# Editing a minibinder against a Clostridiaceae protein

The target is a beta-lactamase superfamily domain-containing protein from Clostridiaceae.

Target sequence: MKKEKGKKVSFVTDTRPNKALEDFSLNSHILYCEGTYGDDIDIDKAVKNKHMTFREAANFALNGRVKKLVLTHLGTALINPDEYLHNATEVFQNTVIGEDRLYINLNFSD

Starting binder: MRTELAEITVTDADGRPRRATARISAVPDGFDLQLPAGIRVTEPNLRRVVRRGMRLQRAVRAAQ

In silico complex, binder last:
């Protein structure tokens, strides 16, 4: 009997977190999730503009039981995203800042 | 939810290119890729399939 055939990679952008979307992303090997706002002070902007803060994306990843979170689609005003990475990693430790021209090799072994 | 199959070029365990099938599933607020085991997907081909997923997601969102 076959248990699993491969690995799931999920992409969540331009949206607010919600339970149904967490369930859709459940158990992803990698979750690419938007992190438009690094600073928690921007929570009202995130809600208004239907985006997420780093902390919100990290909670989303934690609740989805993903293996790795890649923060992507950073807001243009976010000059130094590394300044705020701790807002995500204190919630979900396996979080990295994604880069537009770099990729993560997805290696499936059996 | 909508599902689409896409053929992509991947790298097998021997480092050789081969074709594989990715299953793309989309909802209005996201999409996922189901990829077969025993492969590696490099940046050019990963970007191509991601663009396919974004297009499918937009179509699902527009149908709401």
């Amino acid at each position: 009997m076959k248990k699993e055939k491969g690995k799931k990679v999920s992409f969540v952008t331009d949206t607010r977190p919600n339970k149904a979307l967490e369930d859709f992303s459940l158990n992803s090997h990698i979750l690419y999730c938007e992190g438009t706002y690094g600073d928690d002070i921007d929570i009202d902007k995130a809600v208004k503009n239907k985006h997420m803060t780093f902390r919100e994306a990290a909670n989303f990843a934690l609740n989805g039981r993903v293996k790795k979170l890649v923060l992507t689609h950073l807001g243009t005003a976010l000059i130094n995203p590394d300044e705020y990475l701790h807002n995500a990693t204190e919630v979900f430790q396996n979080t990295v800042i994604g880069e537009d021209r770099l990729y993560i090799n997805l290696n499936f072994s059996d | 939810m909508r599902t689409e199959l896409a053929e992509i070029t991947v790298t097998d365990a021997d480092g050789r290119p081969r074709r594989a099938t990715a299953r793309i599933s989309a909802v209005p607020d996201g999409f996922d890729l189901q990829l077969p085991a025993g492969i590696r997907v490099t940046e050019p081909n990963l970007r191509r399939v991601v663009r396919r997923g974004m297009r499918l997601q937009r179509a699902v969102r527009a149908a709401q």

All structures and binding changes here are computational predictions, not experimental observations.

## Step 1: aspartate in place of Glu43

The binder's helical Glu43 rests against target Tyr103. What happens with the shorter aspartate?

Predicted binding is greatly reduced, and the binder cannot be reliably placed. Since the charge is preserved, reach or helix stability may matter.

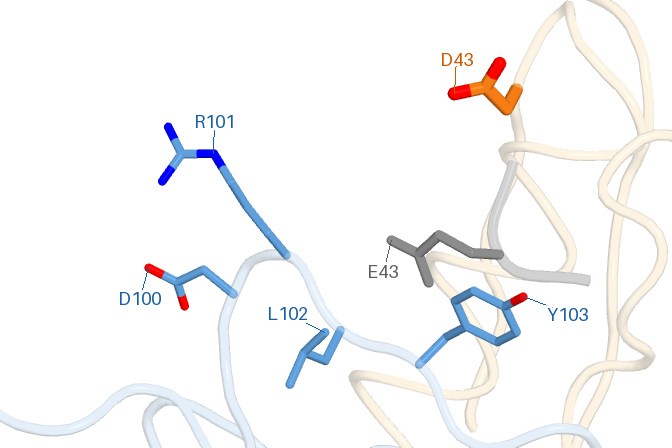
Aspartate (orange) in place of Glu43 (gray), overlaid on the earlier pose, with target Asp100 to Tyr103 in blue. Each close-up shows one of several predicted models, with close polar atoms joined by dashes; only those that persist from model to model count as bonds in the text.

## Step 2: proline in place of Ala37

Loop residue Ala37 grazes target Lys5, Gly6 and Phe108. How does proline compare?

The modelled interaction gets stronger, making this the current lead. Pro37 lies against target Glu4, Lys5 and Gly6, its ring probably steadying the binder's loop.

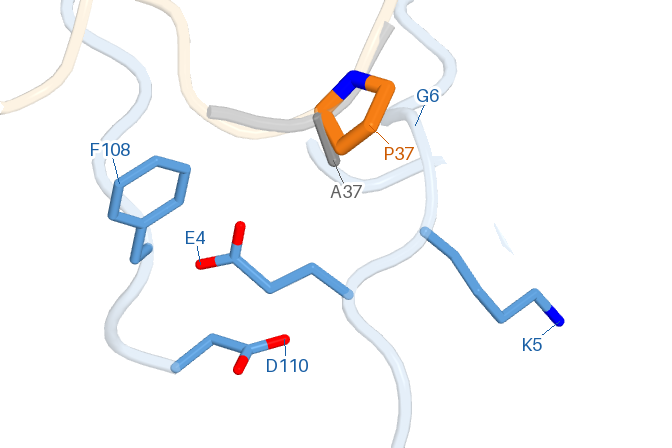
Proline in place of Ala37, near target Glu4, Lys5 and Gly6.

## Step 3: tyrosine in place of Val27, serine in place of Arg40

Strand residue Val27 meets target Phe24, while loop residue Arg40 skims target Leu106 and Asn107. What do tyrosine and serine do?

The predicted effect is strongly negative, leaving no dependable binding arrangement. Tyrosine may crowd target Phe24, but neither edit is tested alone.

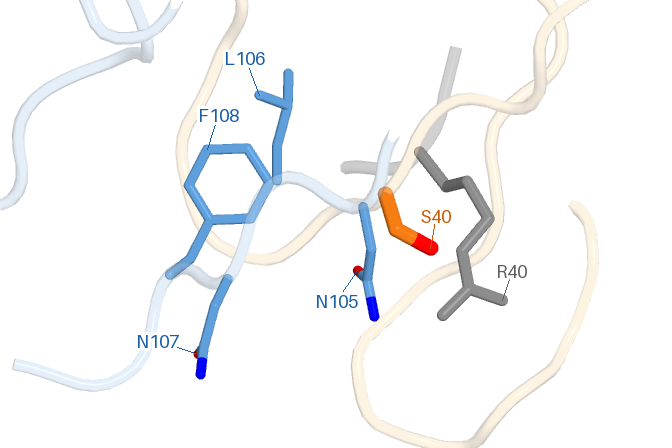
Serine in place of Arg40, near target Asn105 to Phe108.

## Step 4: lysine in place of Pro36

The binder's Pro36 only brushes target Gly6. Does lysine make a difference in this loop?

It is far inferior by the score, and the binder's placement becomes uncertain. Proline's rigidity may matter more than its contact.

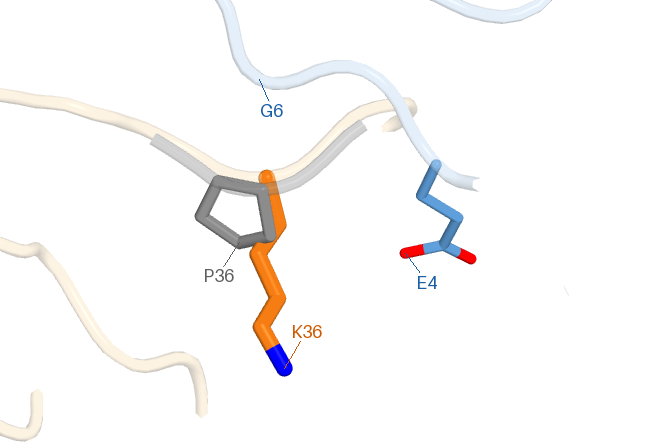
Lysine in place of Pro36, near target Glu4 and Gly6.

## Step 5: isoleucine in place of Leu33

On the binder's third strand, Leu33 shares a backbone hydrogen bond with target Val9 and contacts target Phe11. How does its isomer fare?

Predicted binding is improved, and the edit is kept. Ile33 retains the bond but loses the Phe11 contact, so the gain may reflect isoleucine's preference for strands.

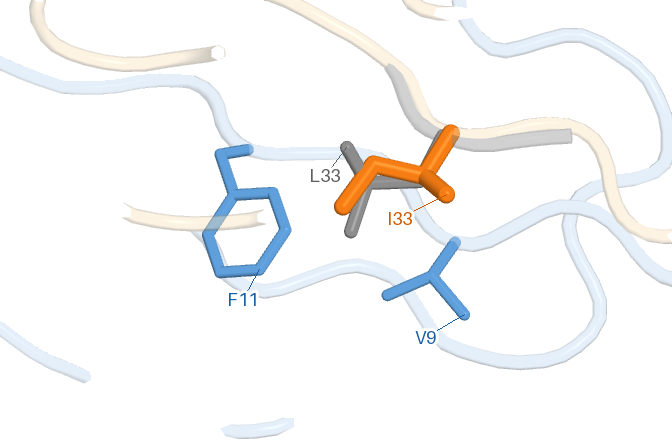
Isoleucine in place of Leu33, near target Val9 and Phe11.

## Step 6: glutamate in place of Ser25

Ser25, on the binder's second strand, scarcely reaches target Phe24. What does the longer glutamate bring?

Predicted binding is essentially unchanged, so serine stays. Glu25 now leans on target Phe24 and binder Gln34 on target Lys8, without evident benefit.

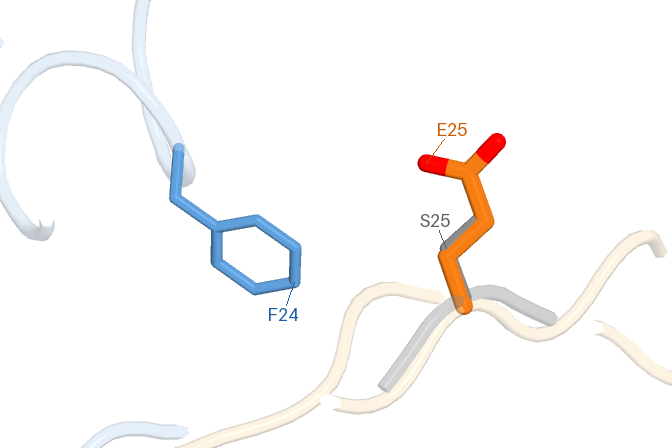
Glutamate in place of Ser25, near target Phe24.

## Step 7: alanine in place of Gly38

Loop residue Gly38 lightly touches target Glu4 and Phe108. What follows from adding a methyl group?

The predicted effect is about neutral, and glycine remains. Ala38 makes no lasting target contact, suggesting its methyl contributes little.

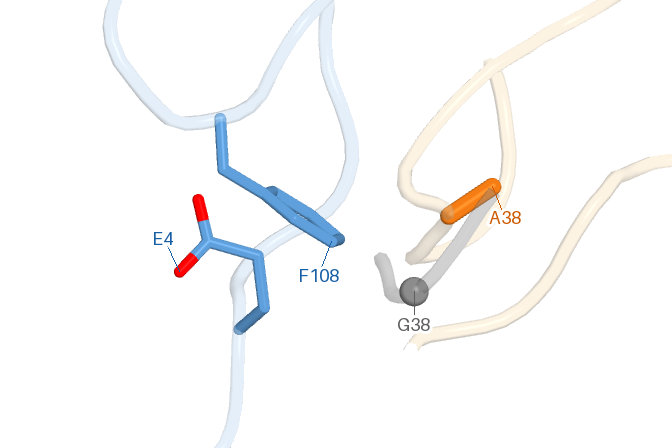
Alanine in place of Gly38, near target Glu4 and Phe108.

## Step 8: glutamate in place of Leu35, serine in place of Arg40

Strand residue Leu35 pairs its backbone with target Lys7; binder Arg40 skims target Asn105 to Asn107. How do glutamate and serine perform together?

The modelled interaction gets weaker. Glu35 keeps the pairing and lies along target Lys7, but the binder shifts, losing contacts with target Gly6 and Leu102. That shift may outweigh any charge attraction.

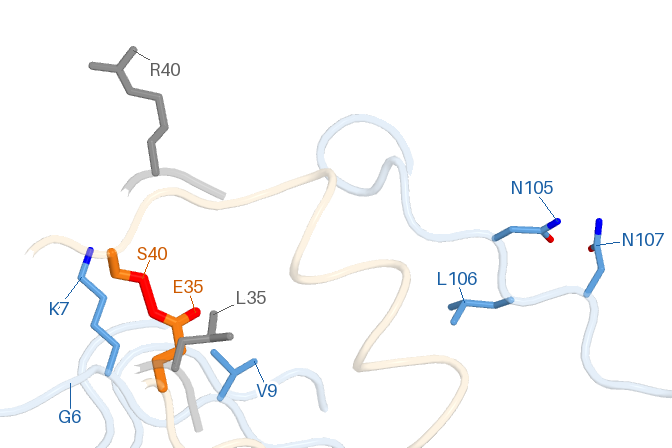
Glutamate in place of Leu35 and serine in place of Arg40, near target Lys7 and Leu106.

## Step 9: asparagine in place of Gly30, methionine in place of Asp32

On the binder's third strand, Gly30 grazes target Phe11, Val12 and Phe24. Nearby Asp32 contacts target Lys8, Ser10 and Phe24, forming a salt bridge with the lysine. What if both change?

Predicted binding is sharply reduced, with no trustworthy pose. Crowding at position 30 or lost polarity at 32 could be responsible.

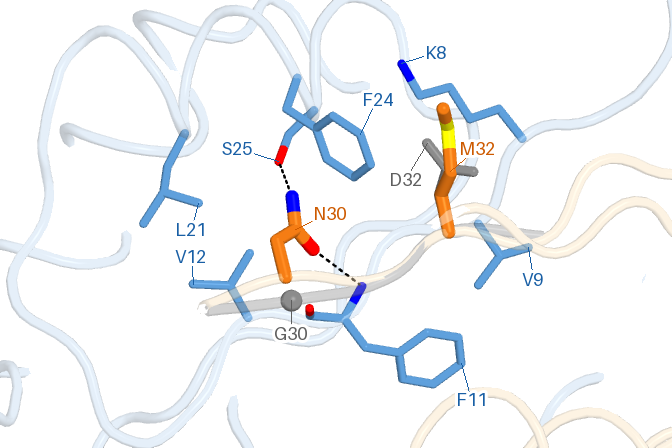
Asparagine in place of Gly30 and methionine in place of Asp32, near target Lys8, Val12 and Phe24.

## Step 10: leucine in place of Ile33, isoleucine in place of Val41

Binder Ile33 and loop residue Val41 make backbone hydrogen bonds with target Val9 and Leu106, respectively. What comes of two conservative edits?

The pair is far inferior by the score. Leu33 regains target Phe11, but Ile41 loses its backbone bond and only brushes target Ile104. That loss and the reversal of step 5 may both contribute.

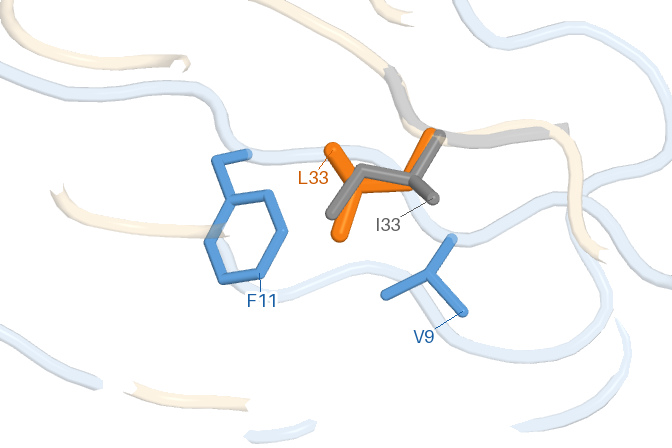
Leucine in place of Ile33, near target Val9 and Phe11.

## Step 11: alanine in place of Gly30, methionine in place of Leu46

Binder Gly30 grazes target Phe11, Val12 and Phe24, and helical Leu46 meets target Ile104. How do alanine and methionine compare?

The predicted effect is positive, and both join the current lead. Ala30 settles against target Val12 and Phe24, while Met46 spans target Val9, Ile104 and Leu106. Either or both may fill hydrophobic space.

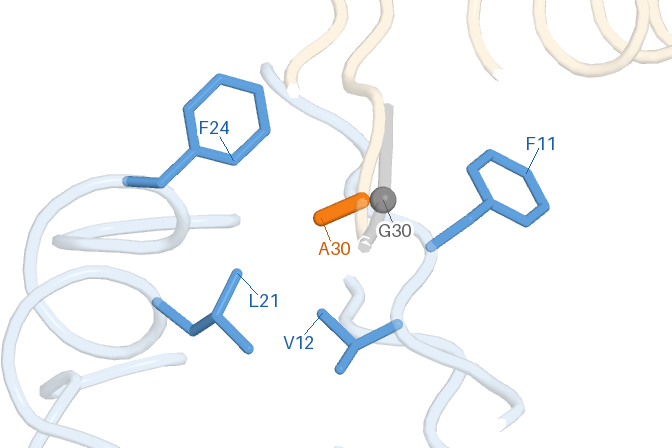
Alanine in place of Gly30, near target Phe11, Val12 and Phe24.

## Step 12: leucine in place of Phe31, phenylalanine in place of Ile39

Strand residue Phe31 both rests on target Phe11 and bonds to its backbone; loop residue Ile39 contacts target Phe108. What does moving the aromatic ring do?

Predicted binding is reduced. Leu31 keeps both interactions, but Phe39 finds no steady partner, and contacts with target Lys8, Val12 and Ile104 are lost. Looser packing plausibly outweighs a new backbone bond to target Thr13.

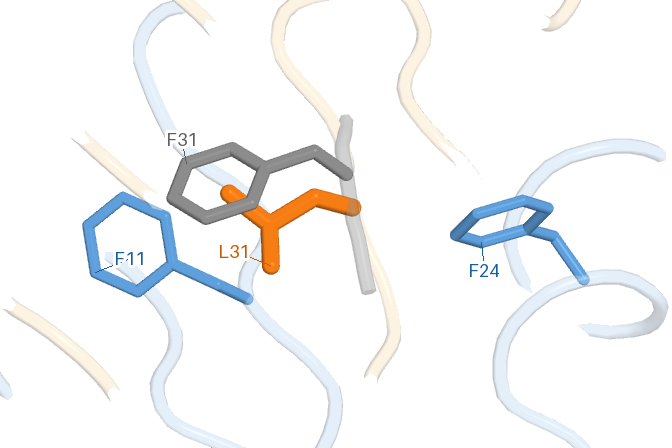
Leucine in place of Phe31, near target Phe11 and Phe24.

## Step 13: asparagine in place of Asp32

In the current lead, Asp32 contacts target Lys8, Ser10 and Phe24 without a salt bridge. Does removing its charge matter?

The modelled interaction stays about as strong, and the edit is not kept. Asn32 preserves those contacts and adds a hydrogen bond to target Phe24's backbone, so the charge seems dispensable.

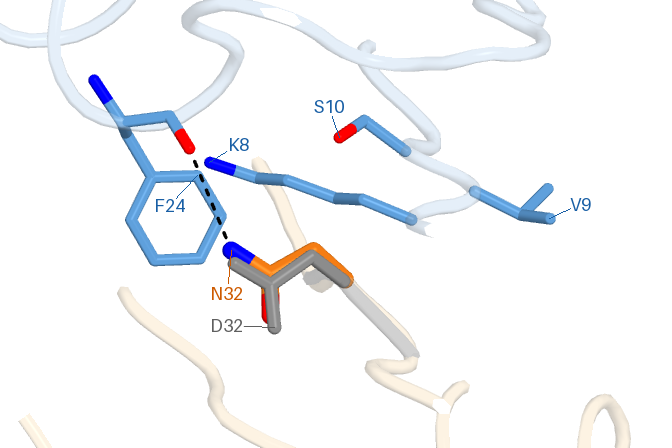
Asparagine in place of Asp32, near target Lys8, Ser10 and Phe24.

## Step 14: asparagine in place of Asp32, serine in place of Thr42

Binder Asp32 still meets target Lys8, Ser10 and Phe24, while loop residue Thr42 skims target Ile104 and Asn105. What if serine accompanies the asparagine?

This pair is superior by the score and becomes the current lead. Asn32 behaves as before, and Ser42 has no persistent target contact. Comparison with step 13 points to serine, at least alongside Asn32, though the contacts do not explain why.

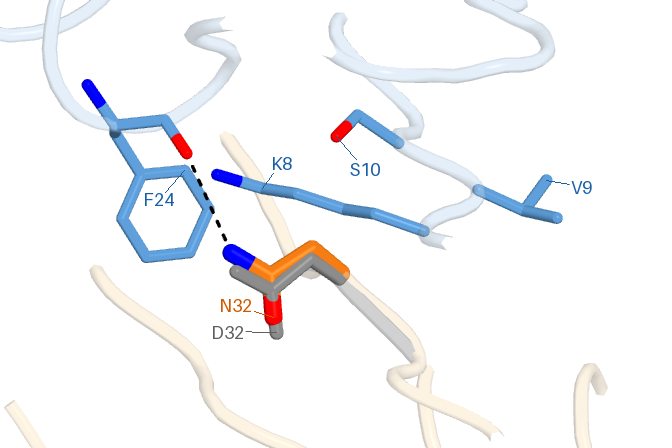
Asparagine in place of Asp32, beside target Lys8, Val9, Ser10 and Phe24.

## Step 15: leucine in place of both Phe31 and Pro37

Binder Phe31 pairs with target Phe11, and binder Pro37 lies against target Glu4 to Gly6. How do two leucines fare?

The modelled interaction gets weaker. Leu31 holds target Phe11, while Leu37 meets target Gly6, Lys7 and Phe108. Both rings may be useful: proline helps in step 2, and Leu31 also features in step 12's decline.

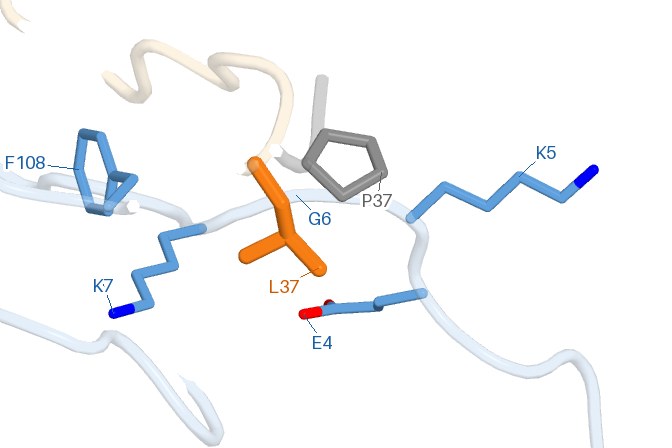
Leucine in place of Pro37, near target Glu4 to Lys7 and Phe108.

## Step 16: tyrosine in place of Met46, phenylalanine in place of Arg47

In the binder's helix, Met46 contacts target Val9 and Ile104, and Arg47 brushes target Leu102. What do aromatic side chains do here?

Their predicted effect is negative. Tyr46 trades methionine's partners for target Leu106, which Phe47 only grazes. Rigid rings may fit this surface less well than flexible chains.

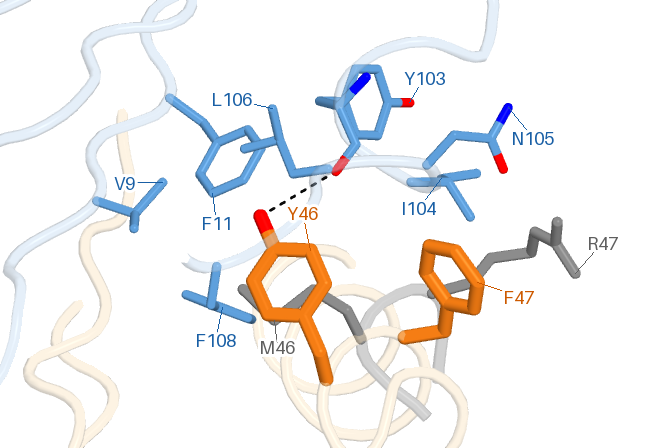
Tyrosine in place of Met46 and phenylalanine in place of Arg47, near target Val9, Ile104 and Leu106.

## Step 17: leucine in place of Gly38

Binder Gly38 now lightly touches only target Phe108. What about the much larger leucine?

Predicted binding is about unchanged, so glycine stays. Leu38 reaches target Glu4, a charged partner that probably offers a hydrophobic side chain little.

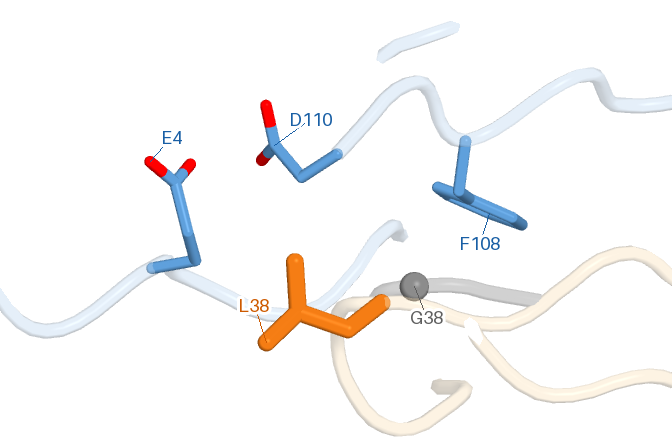
Leucine in place of Gly38, near target Glu4, Phe108 and Asp110.

## Step 18: arginine in place of Val41

In the current lead, Val41 just skims target Ile104 and Leu106. How does a long, charged residue compare?

Arginine is inferior by the score. It reaches target Asn107, and binder Arg40 gains a backbone bond with target Phe108. However, binder Met46 leaves target Val9 and Ile104 for Leu106, suggesting a cost in helix packing.

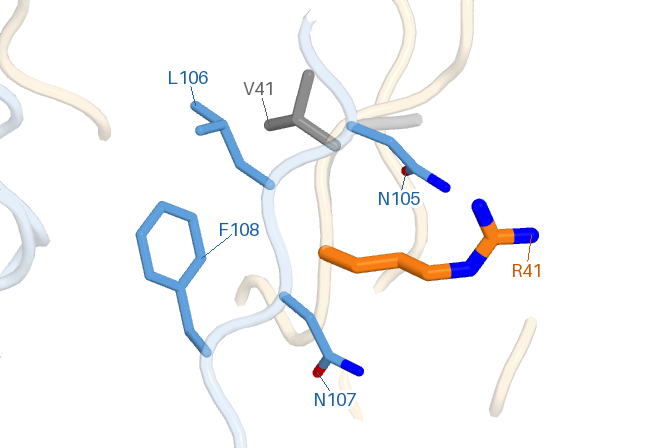
Arginine in place of Val41, with the old binder overlaid on the new pose, near target Asn105 to Phe108.

## What this target wants

The best design comes from step 14, with predicted binding greatly improved over the start. It carries Ala30, Asn32, Ile33, Pro37, Ser42 and Met46.

Final binder: MRTELAEITVTDADGRPRRATARISAVPDAFNIQLPPGIRVSEPNMRRVVRRGMRLQRAVRAAQ

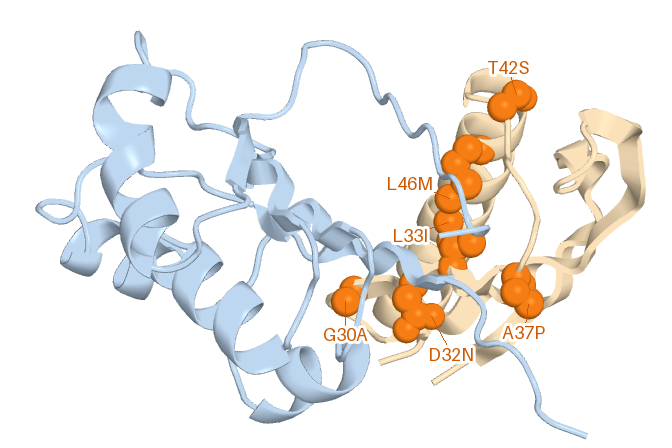
The final complex, with the target pale blue, the binder pale orange and changed side chains as orange spheres.

The predictions favor a binder strand whose residues 31, 33 and 35 pair backbones with target Phe11, Val9 and Lys7. Isoleucine suits position 33, and aspartate or asparagine suits 32. Paired edits also suggest a small residue at 30, phenylalanine at 31 and leucine at 35.

Around that strand, they favor modest hydrophobic side chains: Val27 against target Phe24, flexible Met46 against target Val9 and Ile104, and Val50 against target Phe11 and Leu102. They also prefer the binder's Pro36, Pro37, Val41, Ser42 and Glu43.

The predictions discourage shortening binder Glu43, putting lysine at 36 or arginine at 41 and, less certainly, adding aromatic bulk at 27, 39, 46 or 47. Extra contacts at binder positions 25 and 38 bring no clear predicted gain.